Substitutions in a nanobody designed against a putative quinol monooxygenase

The target was a putative quinol monooxygenase from Eubacteriales.

Target sequence: MSQSVITLNVIYTLKPGMASAFLNALAEDGVLDRIRQEAGCLQYEMFAAADTPDRLLLAEQWDSQANMDAHVAGPHFKTMQSIEGLHVDGVEVRRFDPPKD

Starting nanobody, numbered sequentially along the chain: QVQLQESGGGLEQPGGSLRLSCATSGVSVSINTIGWYRQAPGKQRELVATFASDGSTDYADFVEGRFTISRDNAKNTVYLQMNGLRPEDTAVYYCHAKLVLDGGLTWKYYWGQGTQVTVSS

Here is the predicted structure of the unmutated complex.
């Protein structure tokens, strides 16, 4: 069977009123585009909750644990942490099991 | 509700000491990883020290033995004793909590509001 894709839903709860500032900081830095170019990155997309201000979903897919581990150890993850720390109250990450054969 | 409240920052001279506190509620310091990060103006936020649930500690290389992280489970509080302070230690210091749930399938991260440490040059 093929290597299983790792799927993560990352829920951001922003400090009140800070969702736009967070998204603007990400856009001005360009970090999302750099992460999308990392080895094994299959998806890295930010979505806004339609009915809940200051809630965002980052949808991630990685082709292997090794490539995801390299991302977490890398400089762009550190940039994400720096920007998160200025705008975000909490982060919840949910990992989904790979599909069965 | 998880809350992280930092205190103990201030102005110090080179070689001085400060003790930072992170009082936690809604998370147990005895079963979760609590740590300290710092961020200087124009710099990336960087890990300083962690206290893992199993009692193990880890330090960034730049600490060079000058800081000690500790835990008081009864007070649900984590401390950072900072000795031998240098001007380059000037930063906002943030408490960080990592909770691992659902057998490792869910992670939650929380940041405190930060406490300013300033070491005069």
């Amino acid at each position: 069977m093929s290597q299983s894709v790792i799927t993560l839903n990352v829920i951001y709860t922003l400090k009140p009123g800070m969702a736009s500032a967070f998204l603007n900081a990400l856009a001005e830095d360009g970090v999302l585009d750099r992460i999308r170019q990392e080895a094994g990155c299959l998806q890295y997309e930010m979505f806004a909750a339609a009915d809940t201000p200051d809630r965002l979903l980052l949808a991630e897919q990685w082709d292997s644990q090794a490539n995801m581990d390299a991302h977490v150890a890398g400089p762009h993850f550190k940039t994400m942490q720096s920007i998160e720390g200025l705008h975000v109250d909490g982060v919840e990450v949910r990992r989904f099991d790979p599909p069965k054969d | 509700q998880v809350q992280l409240q930092e205190s103990g920052g201030g102005l110090e001279q080179p070689g001085g000491s400060l003790r930072l506190s992170c009082a936690t509620s809604g998370v147990s310091v005895s079963i979760n990883t609590i740590g300290w990060y710092r961020q200087a103006p124009g710099k990336q936020r960087e890990l300083v020290a962690t206290f893992a649930s199993d009692g193990s500690t880890d330090y960034a290389d730049f600490v060079e033995g000058r800081f000690t992280i500790s835990r008081d489970n009864a007070k649900n509080t984590v401390y950072l004793q900072m000795n031998g302070l240098r001007p380059e230690d000037t930063a906002v210091y943030y408490c960080h909590a990592k909770l691992v749930l659902d057998g490792g399938l869910t992670w939650k991260y929380y940041w405190g509001q930060g406490t300013q440490v300033t070491v005069s040059s």

All structures here were predicted, and every binding outcome was computed from them rather than measured.

The first variant combined T106E, W107Y and Y109F in the nanobody's CDR3. In the starting design, the parent, T106 touched target E92 and hydrogen-bonded to target R94. W107 lay against target V93 and R95, and Y109 against target V91 and V93, with backbone hydrogen bonds to V93 and V91 respectively. The modelled interaction got much weaker. No reliable pose emerged, so the loss could not be traced to one substitution.

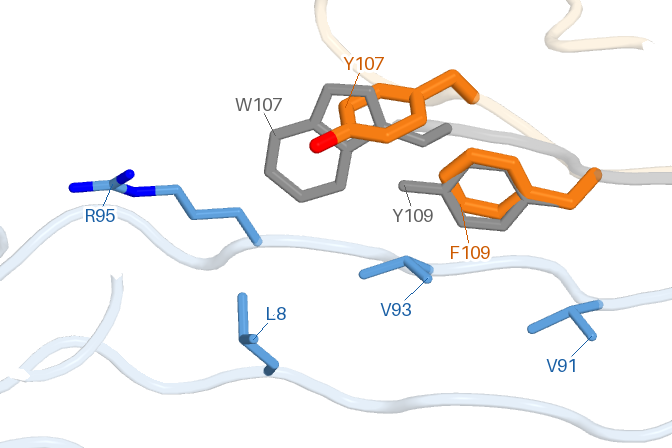
Y109F and W107Y laid onto the parent's pose near target V91, V93 and R95, with old side chains gray, new ones orange and target residues blue. Only one of the repeated predictions is pictured each time, with dashes for its possible hydrogen bonds; the text goes by what most predictions agree on, which may be fewer bonds.

Variant 2 carried D102S, T106Y and Y109E. Binder D102 had formed a salt bridge with target R94, T106 had contacted target E92 and R94, and Y109 had covered target V91 and V93. This set was predicted to be strongly deleterious, and its placement was uncertain. Giving up a salt bridge while putting a carboxylate over two valines may have contributed.

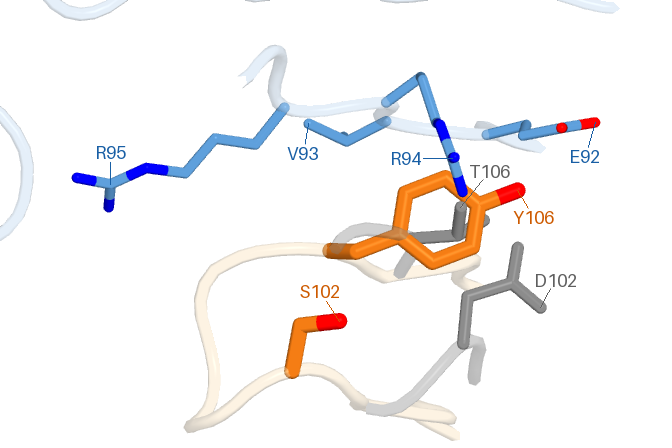
T106Y and D102S laid onto the parent's pose beside target E92, R94 and R95.

Variant 3 tested I34M alone, at a CDR1 position with no steady target contact. The substitution was predicted to be neutral. Methionine made no lasting contact either, as might be expected of a hydrophobic swap outside the interface, and the parent was kept.

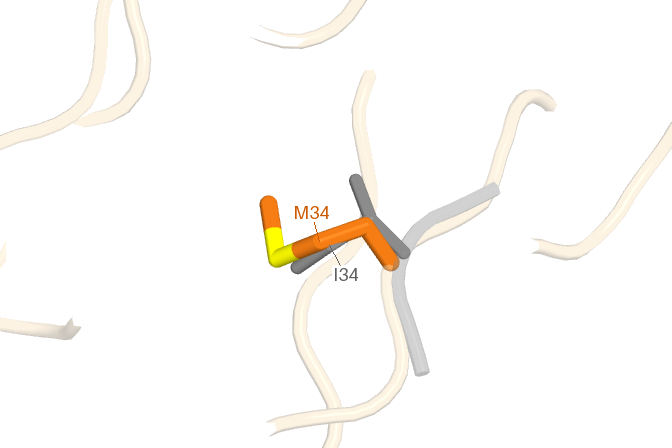
I34M, with no target residue near enough to be drawn.

Variant 4 paired L105G with K108R in CDR3. Binder L105 had made a backbone hydrogen bond with target R95, and K108 had rested against target E92. The pair came out ahead in the prediction and became the parent. Glycine kept the backbone bond, which needs no side chain, and R108 added a salt bridge to E92. Binder Y109 gained a hydrogen bond and packing with target E84 but left V93, while D102 and T106 lost their bonds to target R94. Arginine's broad, charged tip pairing with glutamate was a plausible source of the gain, though the two substitutions were not separated.

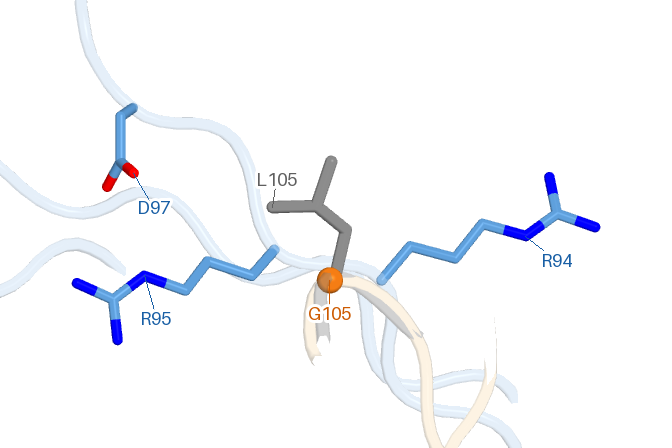
L105G beside target R94, R95 and D97.

Variant 5 introduced T106I, R108N and Y109E. In the parent, T106 and R108 both touched target E92, the latter through the salt bridge, and Y109 engaged target E84 and V91. The variant underperformed badly in silico and could not be placed with confidence. It removed the positive partner of E92 and brought an acid toward E84, both probably unhelpful on this acidic stretch.

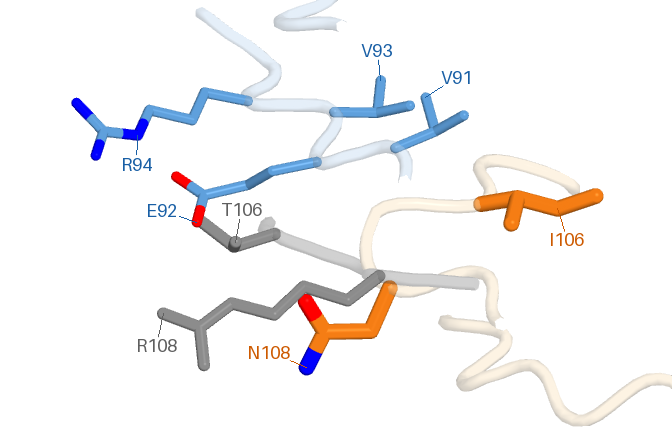
T106I and R108N laid onto the parent's pose near target V91, E92, V93 and R94.

Variant 6 made S56T, R108K and Y109Q. Binder S56, in CDR2, had no steady target contact, whereas R108 paired with target E92 and Y109 bridged target E84 and V91. These changes were predicted to impair binding severely, and no dependable pose was found. Lysine at 108 had supported a pose in the starting design, so suspicion fell more on losing the tyrosine ring.

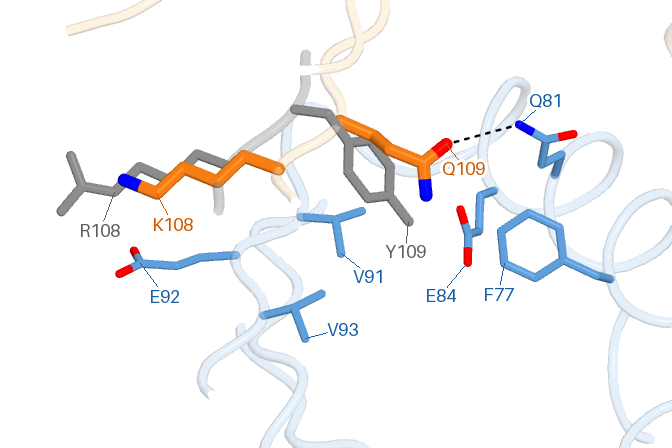
Y109Q and R108K with target Q81, E84, V91 and E92.

Variant 7 was the single substitution R108Y, at the residue salt-bridged to target E92. The modelled interaction got weaker. Tyrosine still lay against E92 but offered no charge to pair with it, and binder Y109 lost its packing against target E84. This isolated change suggested that contact at 108 was worth less without the salt bridge.

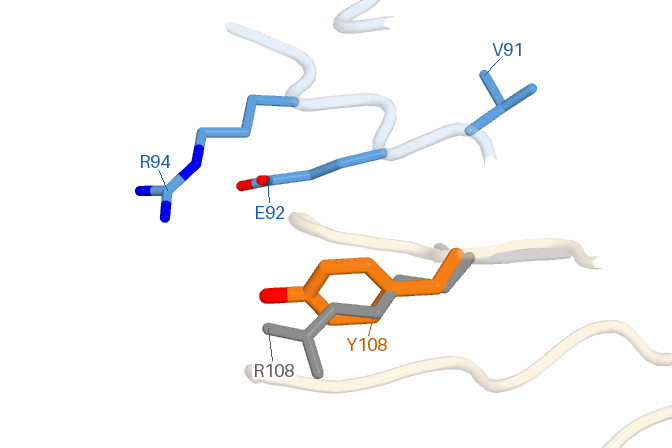
R108Y next to target V91, E92 and R94.

Variant 8 combined W107Y, R108K and Y109F, replacing the binder residues that met target V93, E92, and the E84 and V91 pair, respectively. It came out far behind in the prediction, without a trustworthy pose. Each swap was conservative, but together they shrank the ring over V93, shortened the basic side chain and removed the hydroxyl available to E84. Such small losses may have added up.

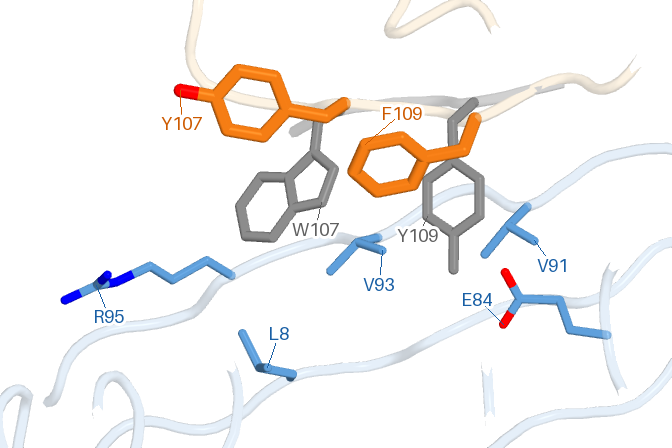
Y109F and W107Y laid onto the parent's pose near target E84, V91, V93 and R95.

In variant 9, R108A and Y109N replaced the binder's partners for target E92 and for target E84 and V91. The prediction was strongly deleterious, and the binding position was unresolved. The short replacements probably could neither reach the glutamates nor cover the valine.

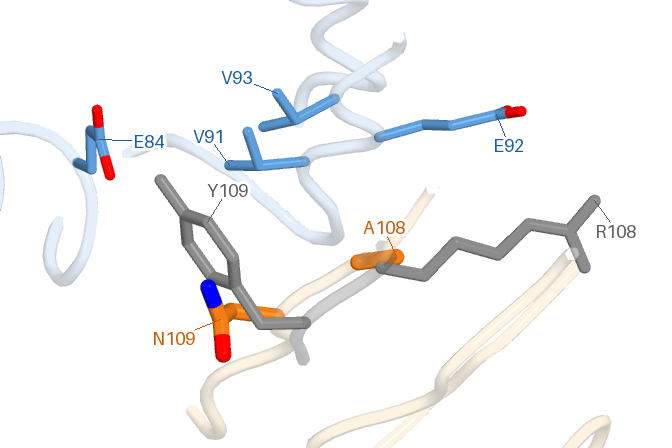
Y109N and R108A with target E84, V91, E92 and V93.

Variant 10 carried G105D and Y109R. Binder G105 had made a backbone bond to target R95, and Y109 had contacted target E84 and V91. The variant performed about as well as the parent in silico, and the parent stayed. R109 formed a salt bridge with E84 and kept both the packing and the backbone bond with V91, while framework W111 gained a hydrogen bond to E84. D105 kept its backbone bond but sat near the like-charged target D97. A favorable charge pair and an unfavorable one may have cancelled.

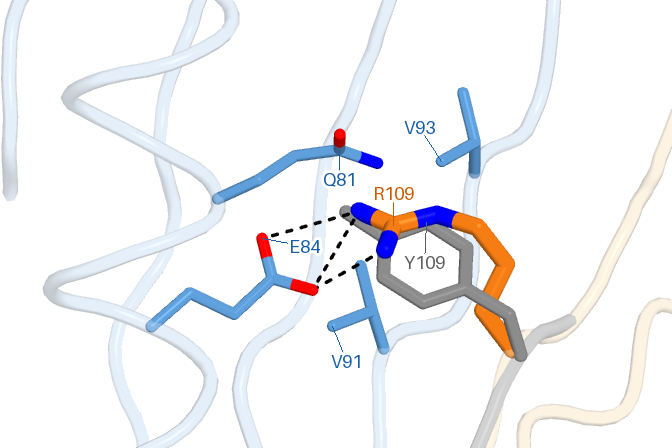
Y109R with target Q81, E84, V91 and V93.

Variant 11 introduced W107D, R108E and Y109D, where the parent covered target V93, paired with E92, and touched E84 and V91. The modelled interaction became far weaker, with no credible pose. Three acids in a row would likely be repelled by the target's glutamates and would cover its valines poorly.

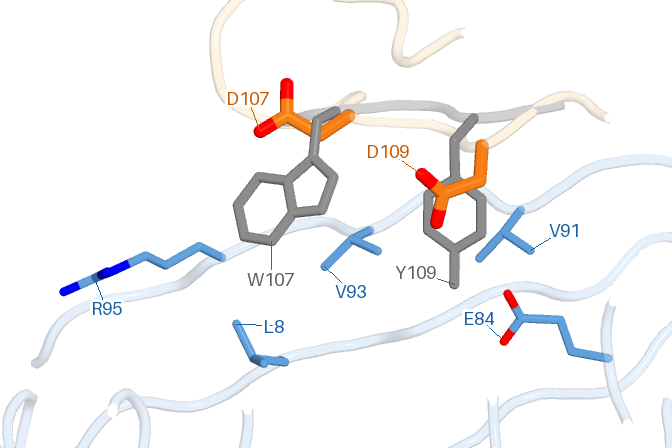
W107D and Y109D laid onto the parent's pose near target E84, V91, V93 and R95.

Variant 12 paired G105E with R108N, changing the residues that held the backbone of target R95 and the side chain of target E92. It underperformed the parent in silico. E105 retained the backbone bond but approached the acidic target D97. N108 touched E92 without a salt bridge, and binder Y110 lost contact with target G90. Here an acid at 105 came with no new charge pair to offset it, which may explain the difference from variant 10.

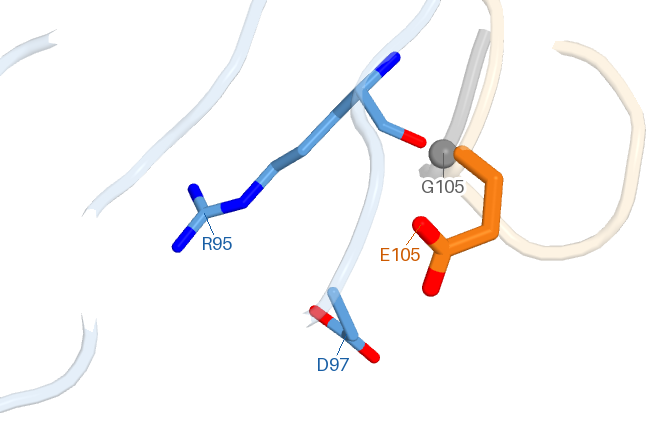
G105E beside target R95 and D97.

Variant 13 made G105L, W107Y and Y109F, at the positions whose backbones paired with target R95, V93 and V91. Y109 also hydrogen-bonded to target E84. The combination was predicted to impair binding greatly and gave no settled pose. Since the starting design had accommodated leucine at 105, the aromatic pair shared with variants 1 and 8 was the likelier cause.

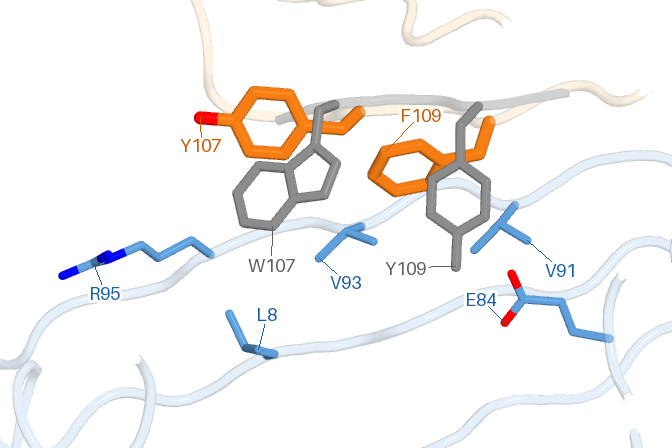
Y109F and W107Y laid onto the parent's pose near target L8, E84, V91, V93 and R95.

Variant 14 tested Y110W alone, at a CDR3 residue lying against target G90. The substitution was predicted to be beneficial and was carried forward into a new parent. Tryptophan stayed on G90, and binder Q113 gained a hydrogen bond to target K15. Glycine leaves its backbone exposed, and the broader ring may have covered that flat patch better.

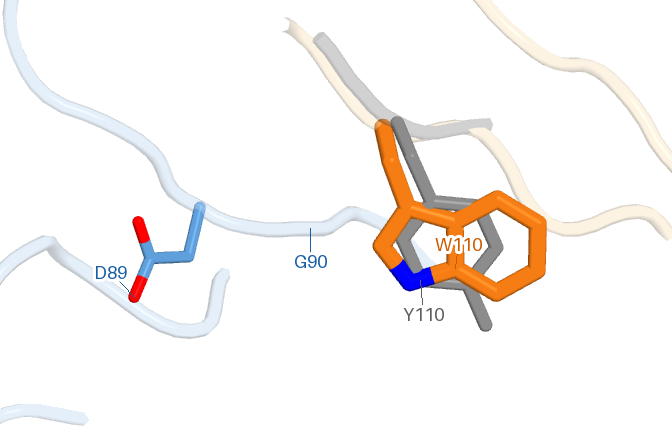
Y110W beside target D89 and G90.

Variant 15 combined W107Y and Y109S. Binder W107 had rested on target V93, and Y109 on target E84 and V91. The pair came out behind in the prediction. Y107 kept its contacts with V93, but S109 retained only the backbone bond to V91. Binder G105 lost its bond to target R95, and T106 shifted from target E92 to R94. Serine was probably too short to replace tyrosine, although W107Y could have shared in the loss.

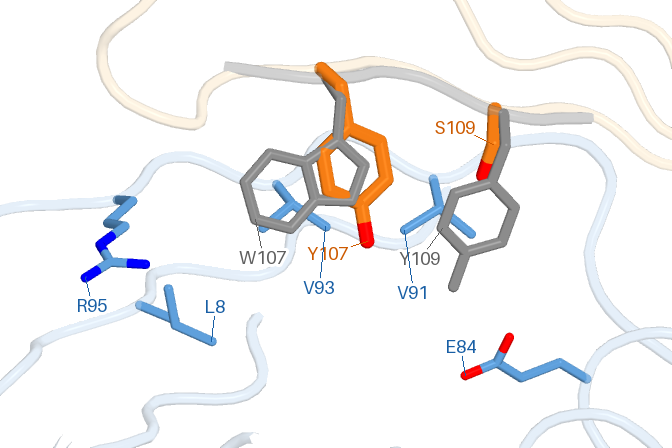
Y109S and W107Y near target E84, V91, V93 and R95.

Variant 16 carried G105R, Y109K and W110Y, altering the residues that met target R95, the E84 and V91 pair, and G90. The modelled interaction weakened sharply, and the pose was too uncertain to interpret. The variant undid the favorable tryptophan and may have set an arginine near target R95, but no contacts were available to explain so large a drop.

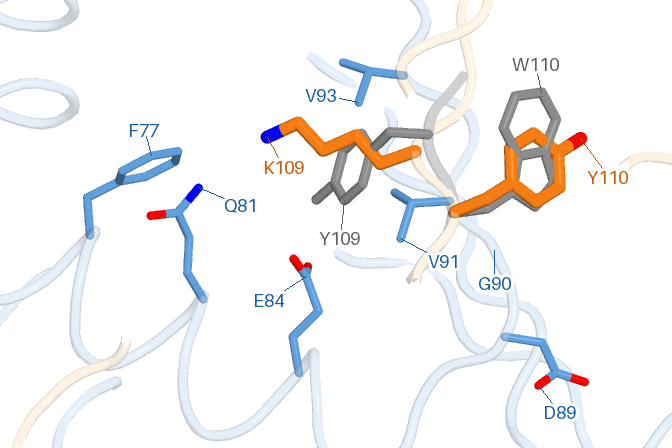
Y109K and W110Y laid onto the parent's pose near target E84, D89, G90 and V91.

Variant 17 introduced T106R, W107F and Y109R, where the parent touched target E92, V93, and E84 and V91, respectively. It was predicted to impair binding. R106 formed a salt bridge with E92 but also pressed against the like-charged target R94. F107 stayed on V93, R109 paired with E84 while still touching V91, and binder Q113 lost its bond to target K15. Repulsion from R94 or the smaller ring at 107 may have outweighed the new salt bridges.

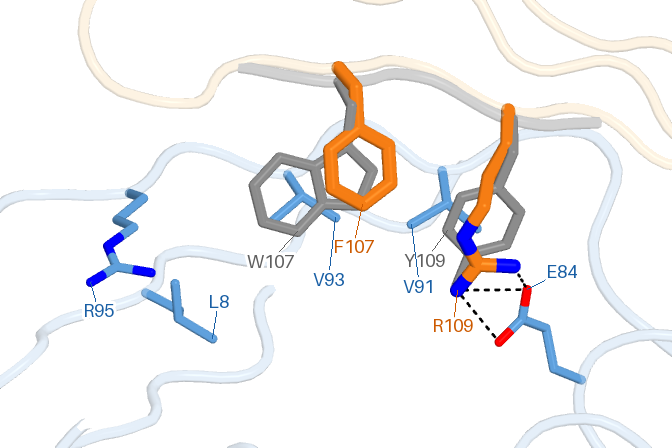
Y109R and W107F near target E84, V91, V93 and R95.

Variant 18 made I34M, D102T and G105T. Neither I34 nor D102 had a steady target contact in the parent, and G105 made its backbone bond with target R95. The variant outperformed the parent in silico and replaced it. T105 kept that bond, while M34 and T102 had no lasting target contact, so the contacts at these positions did not explain the gain. Threonine favors extended backbone and may have steadied the loop, but no substitution could be credited alone.

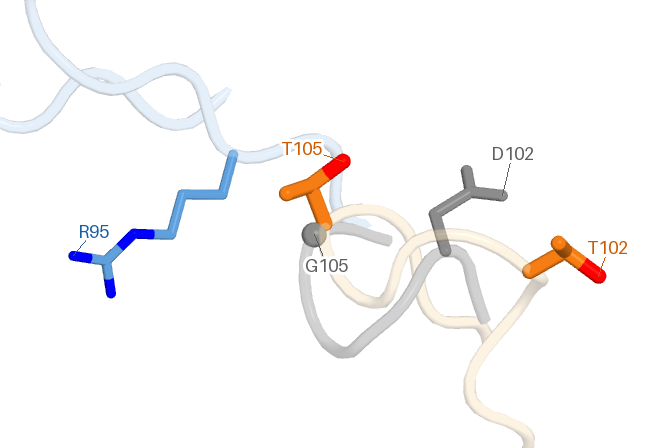
G105T and D102T with target R95.

Variant 18 was the best design overall. It differed from the start by I34M, D102T, L105T, K108R and Y110W, had a confidently modelled interface, and was predicted to bind far more strongly.

Final sequence: QVQLQESGGGLEQPGGSLRLSCATSGVSVSINTMGWYRQAPGKQRELVATFASDGSTDYADFVEGRFTISRDNAKNTVYLQMNGLRPEDTAVYYCHAKLVLTGGTTWRYWWGQGTQVTVSS

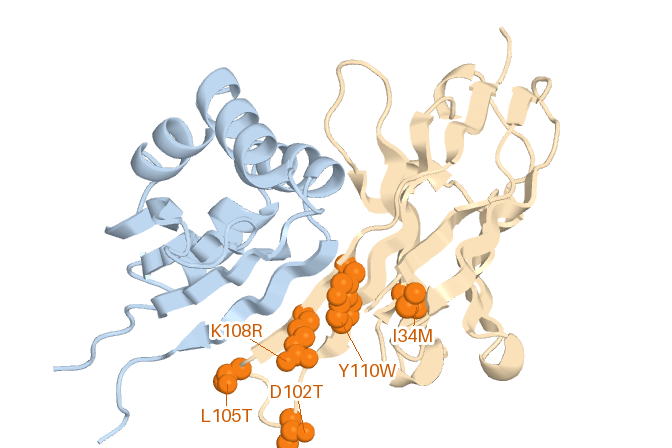
The final complex, with the target pale blue, the binder pale orange and side chains that differ from the start as orange spheres.

The predictions favored a CDR3 running alongside the target's edge from G90 to R95, with the backbones of binder 105, 107 and 109 bonded to target R95, V93 and V91. The framework supported it on the nearby helical surface: binder Q44 met target P75, K78 and T79, R45 met S82 and G85, and W111 met E84 and G85. Those framework positions were never varied.

Among side chains, the predictions favored arginine at 108 to pair with target E92, and tryptophan at 110 over G90, the two preferences backed by single substitutions. The best design also kept tryptophan at 107 over V93 and R95, and tyrosine at 109 to touch V91 while hydrogen-bonding to E84. Arginine could make similar contacts at 109, though lysine appeared only in a variant that fared poorly. Small, uncharged residues suited 105, near target R95 and D97, and threonine suited 106, between E92 and R94. Designs generally fared worse with acids facing E84 or E92, with arginine at 106, with short side chains at 109, or with 107 and 109 replaced together, even conservatively, although all these cautions came from combined substitutions.